# Minibinder mutations against a bacterial peroxidase-related enzyme

The target is a bacterial peroxidase-related enzyme.

Target sequence: MTWIRTIPWDEAEGELRQAYDWQAASLGEPAEFTRLGSLYPPIVDERLRLYRTVEHCPSSLSPTERQLACYVTSLLNDTPHCGSGLRHKLLGLGLDPALLDAVEARPEEAATGDERLDAICGYAAVLTRSPGAVAEADLARLRSFGLDDLDLVDLNNLVAYYNYINRVANGLGLRTTLNPHEATHAVPPAP

Starting binder: GRLTPDEAITVATRYAQGNVTGMAELLRQVAAEYGLSTDEALRRLREILVERVARVIGDREEAERLVDEYMARLRPHVERAAREDEARARARR

Folding the sequences together gives this model.
């Protein structure tokens, strides 16, 4: 339960309804996070489009690299809603649960055994905790592991987007975690 | 109880949260677990989404249009993952 009023899918009208229907086409229903912006429908549409744009970047970042950077970000921002969804995605990608537990214990110092992945997580951590301390040397380190400028732009946008949505969720009381059992009951009841 | 194939696909959509790369990977894993081809898994996904959207909007043709836009975005990622699996299998020879 969130701390502000939201508009249910079946009560949504106009541009809010269009945005809800669009997201439901991929999820089966509007997400809890999406409904959080429902009192101001333009922000819902803009956030969905931005997410799609951020996720469509044709960089060399692997799915694991992308999701783990976001996971580190969400852990550092203490955002259980976003973090639990990311943990499920990472497990679905085949990551060892013990590795994820270790990242959870020390997100600022993620040590995965893969130097490129560690550098990516380290960048996510510094950009999240101390954005003004990011220096050109941080990008040089990422370049030394094969990230080109498109990869760096992609990583930067992704971490910044997750910082944004972490703050939206926490700031309006979206604290529920994703639960596989509840996901099978997310289908709206028949009228 | 053990999830049905359609329930597992539904859980994958929740985990992916609209991320087409993540959804493609999760869908491949569900297909393998339940003995489905990736084409069959995509067909089941489409029907699940159309049914759910149509139930609320009351217009199956519009639900199909919306879902097919998503399916079109998802397909290149599924195809890329399949090519990578084939390349890995050949490299092991």
């Amino acid at each position: 339960m969130t701390w502000i009023r939201t508009i249910p899918w079946d009560e949504a009208e106009g541009e809010l309804r269009q945005a809800y229907d669009w997201q439901a086409a991929s999820l089966g229903e509007p997400a809890e996070f999406t409904r959080l912006g429902s009192l101001y429908p333009p922000i819902v549409d803009e956030r969905l489009r931005l997410y799609r744009t951020v996720e469509h970047c044709p960089s060399s970042l692997s799915p694991t690299e992308r999701q783990l950077a976001c996971y580190v970000t969400s852990l550092l921002n203490d955002t259980p809603h976003c973090g639990s969804g990311l943990r499920h995605k990472l497990l679905g990608l085949g990551l060892d649960p013990a590795l994820l537990d270790a990242v959870e214990a020390r997100p600022e110092e993620a040590a995965t055994g893969d130097e490129r992945l560690d550098a990516i997580c380290g960048y996510a951590a510094v950009l999240t905790r101390s954005p003004g301390a990011v220096a050109e040397a941080d990008l040089a380190r990422l370049r030394s592991f094969g990230l080109d400028d498109l990869d760096l732009v992609d990583l930067n946008n992704l971490v910044a987007y997750y910082n944004y949505i972490n703050r939206v969720a926490n700031g309006l009381g979206l604290r529920t975690t994703l639960n596989p059992h509840e996901a099978t009951h997310a289908v709206p009841p028949a009228p | 109880g053990r999830l049905t194939p359609d329930e597992a696909i539904t859980v994958a959509t929740r985990y992916a949260q609209g991320n087409v790369t993540g959804m493609a990977e999760l869908l491949r894993q569900v297909a393998a677990e339940y003995g489905l081809s990736t084409d069959e898994a995509l067909r089941r996904l489409r029907e699940i989404l159309v049914e759910r959207v149509a139930r609320v909007i009351g217009d199956r043709e519009e639900a199909e249009r919306l879902v097919d836009e998503y399916m079109a975005r998802l397909r290149p990622h599924v195809e890329r993952a399949a090519r990578e699996d084939e390349a890995r299998a050949r490299a092991r020879r």

Every structure and outcome here reflects a computed view of the interface, not a laboratory measurement.

## R52→E

How would binding shift if the binder took on R52→E?

Prediction: It would likely weaken sharply. Binder R52, in helix 3, rests against target G28 and hydrogen-bonds to its backbone. Glutamate cannot donate that bond, which may explain why no reliable pose emerges. The starting binder remains the template, the best design so far.

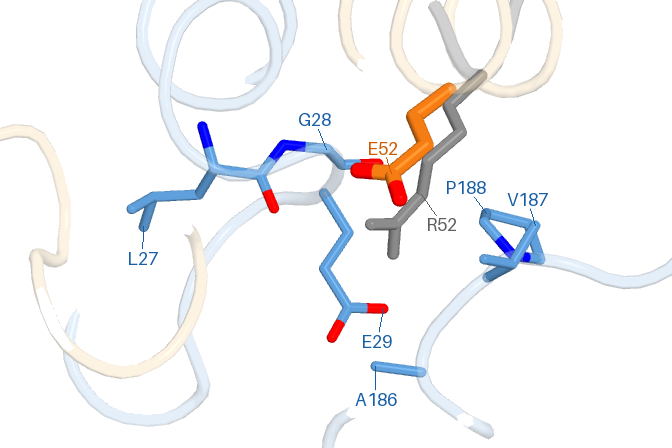
R52→E overlaid on the template's pose near target L27, G28 and E29, with the old side chain gray, the new one orange and target residues blue. Dashes in these pictures mark polar contacts in a single prediction; the text follows the consensus of the predictions, so the two can differ.

## Y70→F

Is Y70→F a neutral change as far as binding goes?

Prediction: No, it is expected to be detrimental. Binder Y70, in helix 4, lies against target A25 and S26, while the variant's placement is uncertain. The hydroxyl seems to matter, though the contacts do not show why. The template keeps tyrosine.

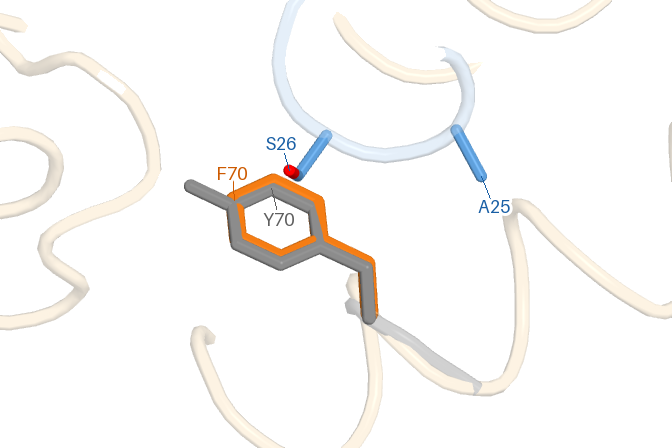
Y70→F beside target A25 and S26.

## R52→I

If the template acquired R52→I, which direction would binding move?

Prediction: Steeply downward, most likely. The variant has no convincing pose and is dropped. Short, nonpolar isoleucine presumably cannot replace arginine's reach or its hydrogen bond to target G28.

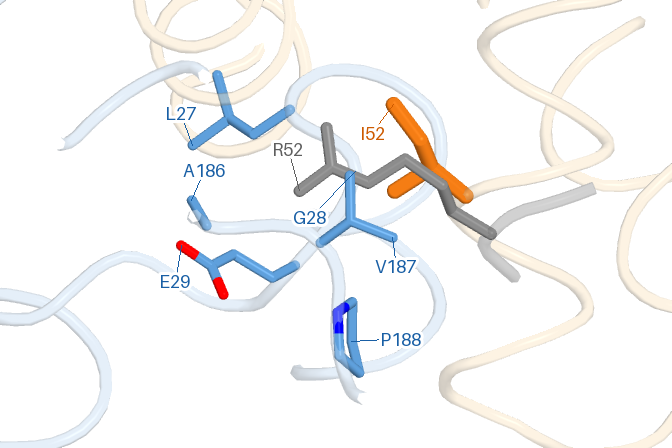
R52→I overlaid on the template's pose near target G28 and V187.

## N19→L

Say we engineer N19→L into the binder. Gain, loss, or no real change?

Prediction: A large loss in modelled binding. Binder N19, in the loop between helices 1 and 2, hydrogen-bonds to target E55. With leucine, no dependable pose appears, perhaps because a greasy side chain suits that carboxylate poorly. The template stands.

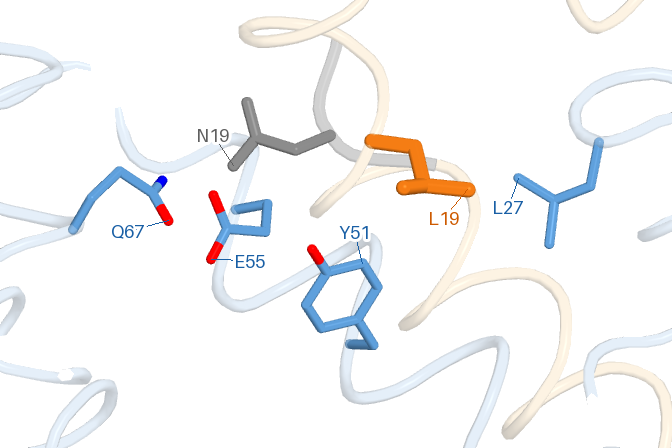
N19→L overlaid on the template's pose near target Y51, E55 and Q67.

## V53→L

Is the V53→L variant predicted to improve on the template?

Prediction: Yes, an improvement. In binder helix 3, valine touches target A24, whereas the longer leucine covers both A24 and A25, plausibly fitting this small nonpolar patch better.

The pose shifts: binder Y15 meets target G92, and binder Q17 contacts target K89 and hydrogen-bonds to the G85 backbone. Binder Q29 loses its bond to target G92, and binder L49 leaves target A25 and S26. L53 joins the template.

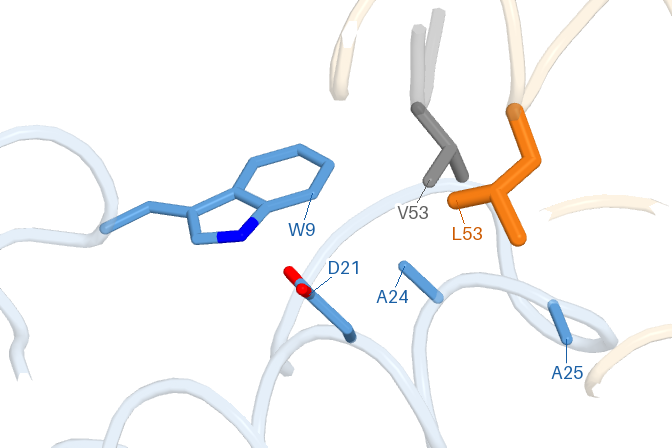
V53→L beside target A24 and A25.

## A16→V

Would the binder bind better or worse after A16→V?

Prediction: Much worse, as modelled. Either residue at this helix 1 position only grazes target K89. Binder Q17 loses its bond to target G85, while binder V11, Y15 and Q17 gain packing elsewhere. The contacts do not readily explain so large a drop. Alanine stays.

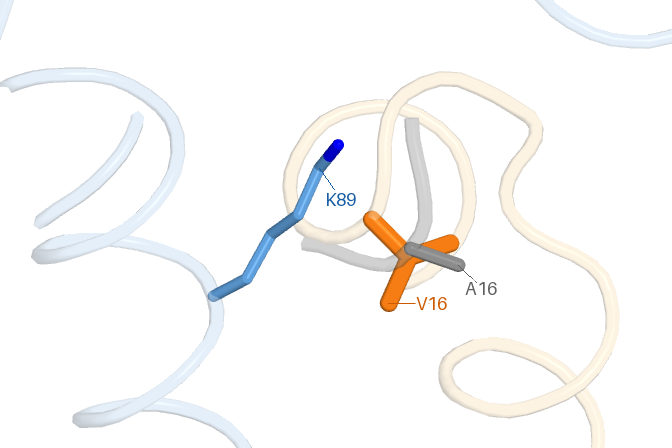
A16→V beside target K89.

## R73→D

How would binding shift if the binder took on R73→D?

Prediction: It would probably strengthen. Binder R73, in helix 4, touches target W22 and R52, putting two positive charges close together. Aspartate forms a salt bridge with target R52, so the likely benefit is repulsion turned into attraction. Binder H77 also gains a hydrogen bond to the target E55 backbone. D73 is carried forward.

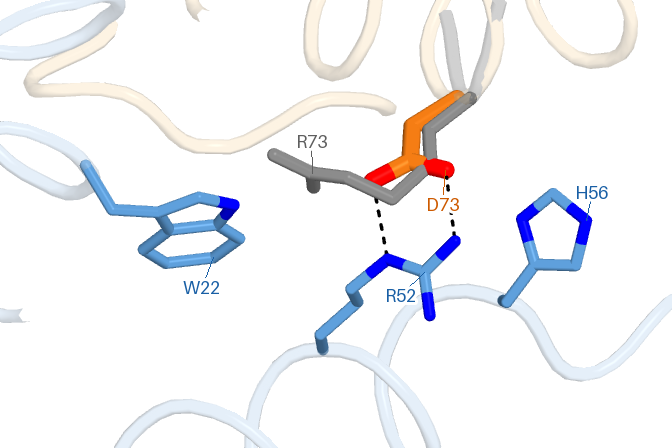
R73→D among target W22, R52 and H56.

## R14→Q/L66→V

Is R14→Q/L66→V neutral for binding?

Prediction: No, the computed effect is detrimental. Binder position 14, in helix 1, stays peripheral, brushing target H88 instead of H181 and H185. In helix 4, position 66 keeps target W22 but trades D21 for A25. Binder Q17 also loses its bond to target G85. Either mutation could be responsible, and neither is kept.

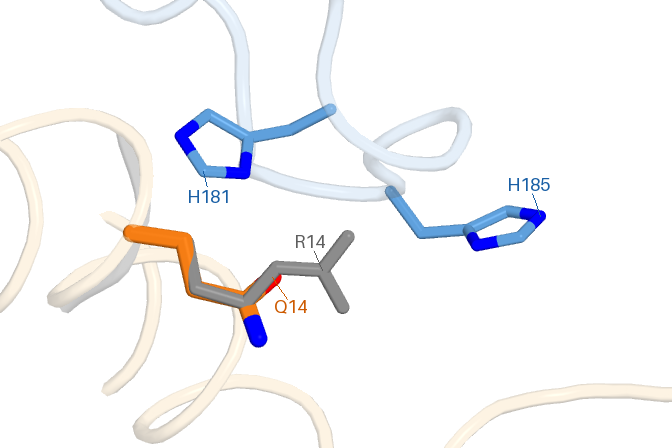
R14→Q near target H181 and H185.

## G18→T/V56→F

If the template acquired G18→T/V56→F, which way would binding move?

Prediction: Far downward, most likely. Binder loop residue G18 skims target S26 and L27, and binder V56, in helix 3, leans on target W9. The variant cannot be placed reliably. Threonine might strain the loop, or phenylalanine might crowd W9. Both are discarded.

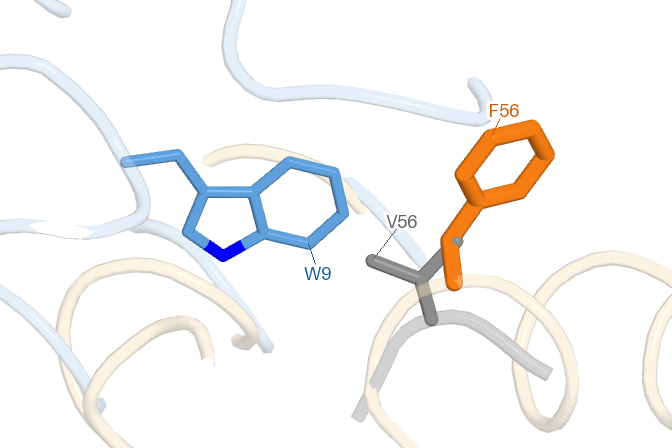
V56→F overlaid on the template's pose beside target W9.

## L66→K/R80→Y

Say we introduce L66→K/R80→Y. Gain, loss, or no real change?

Prediction: A large loss in expected binding. Both positions lie in binder helix 4. Lysine retains leucine's contacts with target D21 and W22 and adds a hydrogen bond to Q18. Tyrosine, however, gives up arginine's bond to the target S59 backbone and finds no stable partner, while binder H77 loses its bond to target E55. These losses may outweigh the gain, but neither mutation is tested alone. The template is unchanged.

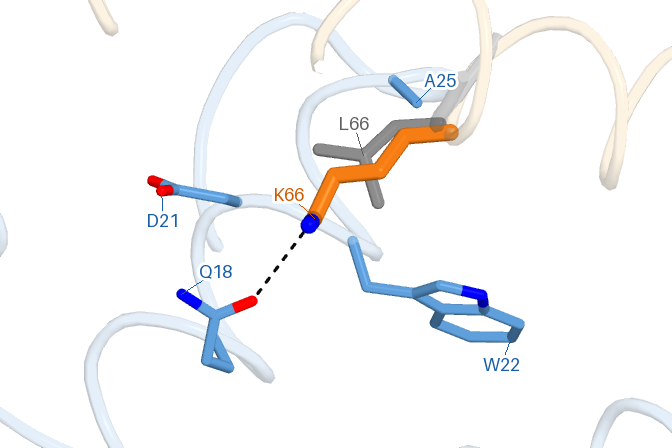
L66→K beside target Q18, D21 and W22.

## R52→F

Is the R52→F variant predicted to improve on the template?

Prediction: No, a long step backward. Binder R52 now hydrogen-bonds to the target S26 backbone while touching G28. Phenylalanine yields no trustworthy pose, suggesting that bulk cannot substitute for a hydrogen-bond donor here. Arginine stays.

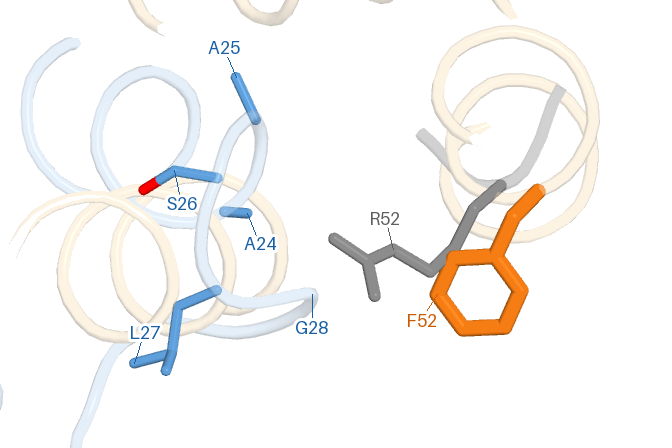
R52→F overlaid on the template's pose near target S26, L27 and G28.

## L53→R

Would the binder bind better or worse after L53→R?

Prediction: Far worse, by the model's estimate. Binder L53 covers target A24 and A25, whereas arginine leaves the pose unresolved. A long, charged side chain probably fits badly against two methyl groups. Leucine is retained.

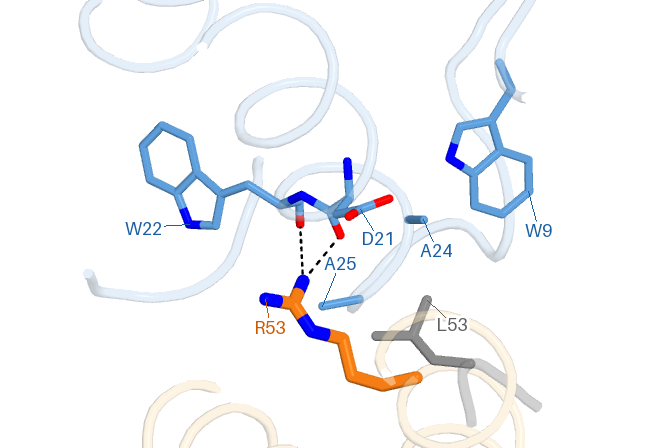
L53→R overlaid on the template's pose near target D21, A24 and A25.

## N19→S/V56→A

How would binding shift with N19→S/V56→A?

Prediction: It would probably strengthen. Binder N19 hydrogen-bonds to target Y51 and E55 in the template, while serine hardly reaches E55. Alanine preserves valine's contact with target W9. Binder V20 gains packing against target R52 and a bond from its backbone to E55, and binder Y15 reaches target V187, although binder H77 loses its E55 bond.

Smaller side chains may let their neighbors settle closer, but neither mutation can be credited alone. Both enter the template.

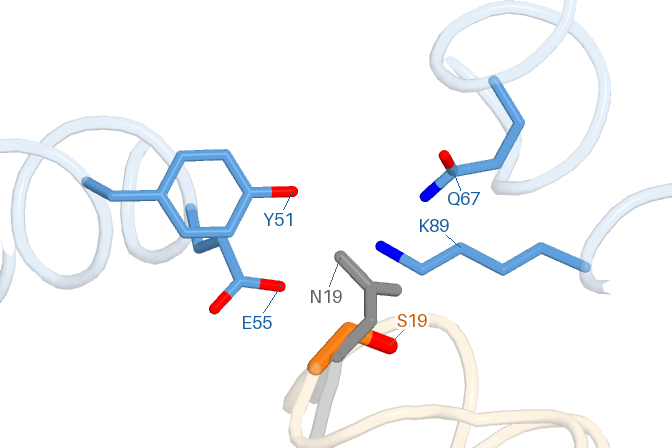
N19→S near target Y51 and E55.

## Q17→E/Y70→N

Is Q17→E/Y70→N a neutral change?

Prediction: No, it is expected to impair binding. Binder loop position 17 exchanges its contacts with target G85 and K89 for a hydrogen bond to H81. Binder N70 bonds to the target A25 backbone and keeps S26, but lacks tyrosine's contact with target R52.

The pose shifts, and although binder S19 bonds to target E55, binder Y15 and L26 lose packing. The new bonds apparently fail to compensate, and the pair is dropped.

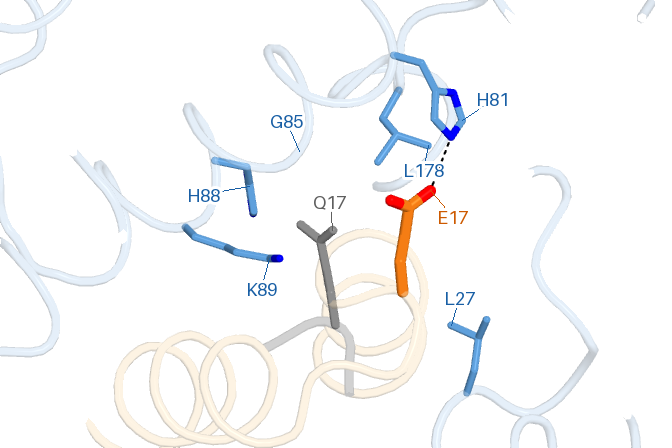
Q17→E among target H81, G85 and K89.

## Y15→D/I57→K

If the template acquired Y15→D/I57→K, which direction would binding move?

Prediction: Downward, most likely. In binder helix 1, Y15 spans target H88, G92 and V187; aspartate hydrogen-bonds to H88 and keeps G92 but loses V187. In helix 3, I57 makes only glancing contact, while lysine forms a salt bridge with target D21 close to the positive target R17. Lost ring packing or charge repulsion could be responsible. Neither mutation is kept.

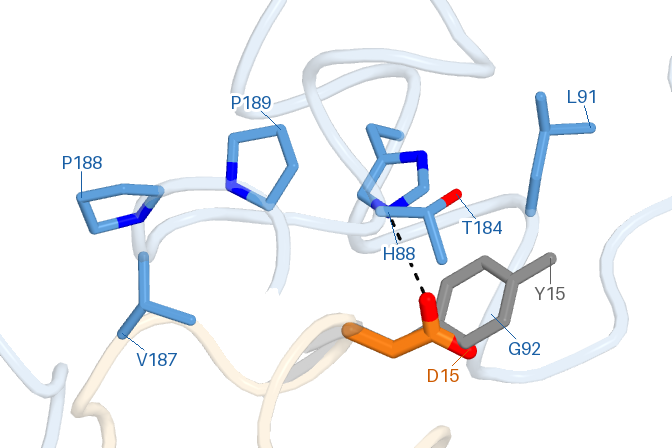
Y15→D beside target H88, G92 and V187.

## V53→L/R73→D/N19→S/V56→A

The best design overall carries these four mutations and is predicted to be far better than the start, with a confidently modelled interface.

Final binder: GRLTPDEAITVATRYAQGSVTGMAELLRQVAAEYGLSTDEALRRLREILVERLARAIGDREEAERLVDEYMADLRPHVERAAREDEARARARR

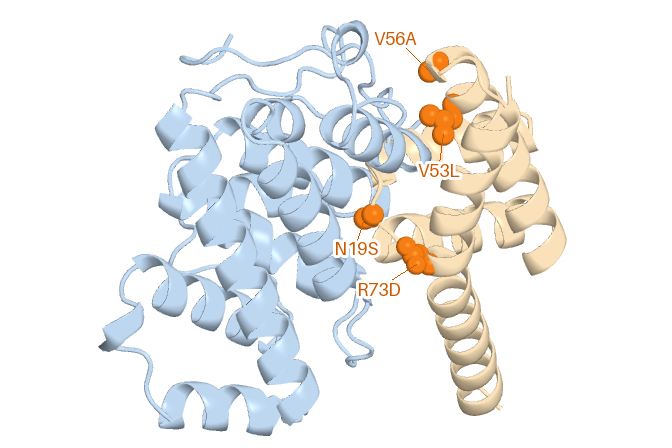
The final complex, with the target pale blue, the binder pale orange and side chains that differ from the start as orange spheres.

## What this target wants from a binder

The predictions favor leucine at binder position 53 against target A24 and A25, an acidic residue at 73 opposite target R52, and arginine at binder 52 to reach the target backbone around S26 to G28. They also favor tyrosine at binder 70 and, as a pair, small residues at 19 and 56. Binder Y15 and L66 supply further packing, and binder Q17 and R80 bond to target backbone, though these four are only mutated in pairs.

The predictions argue against acidic or hydrophobic replacements at binder 52, arginine at 53 or 73, leucine at 19, valine at 16 and removing the hydroxyl at 70. An added hydrogen bond or salt bridge does not ensure a predicted gain when other contacts are lost.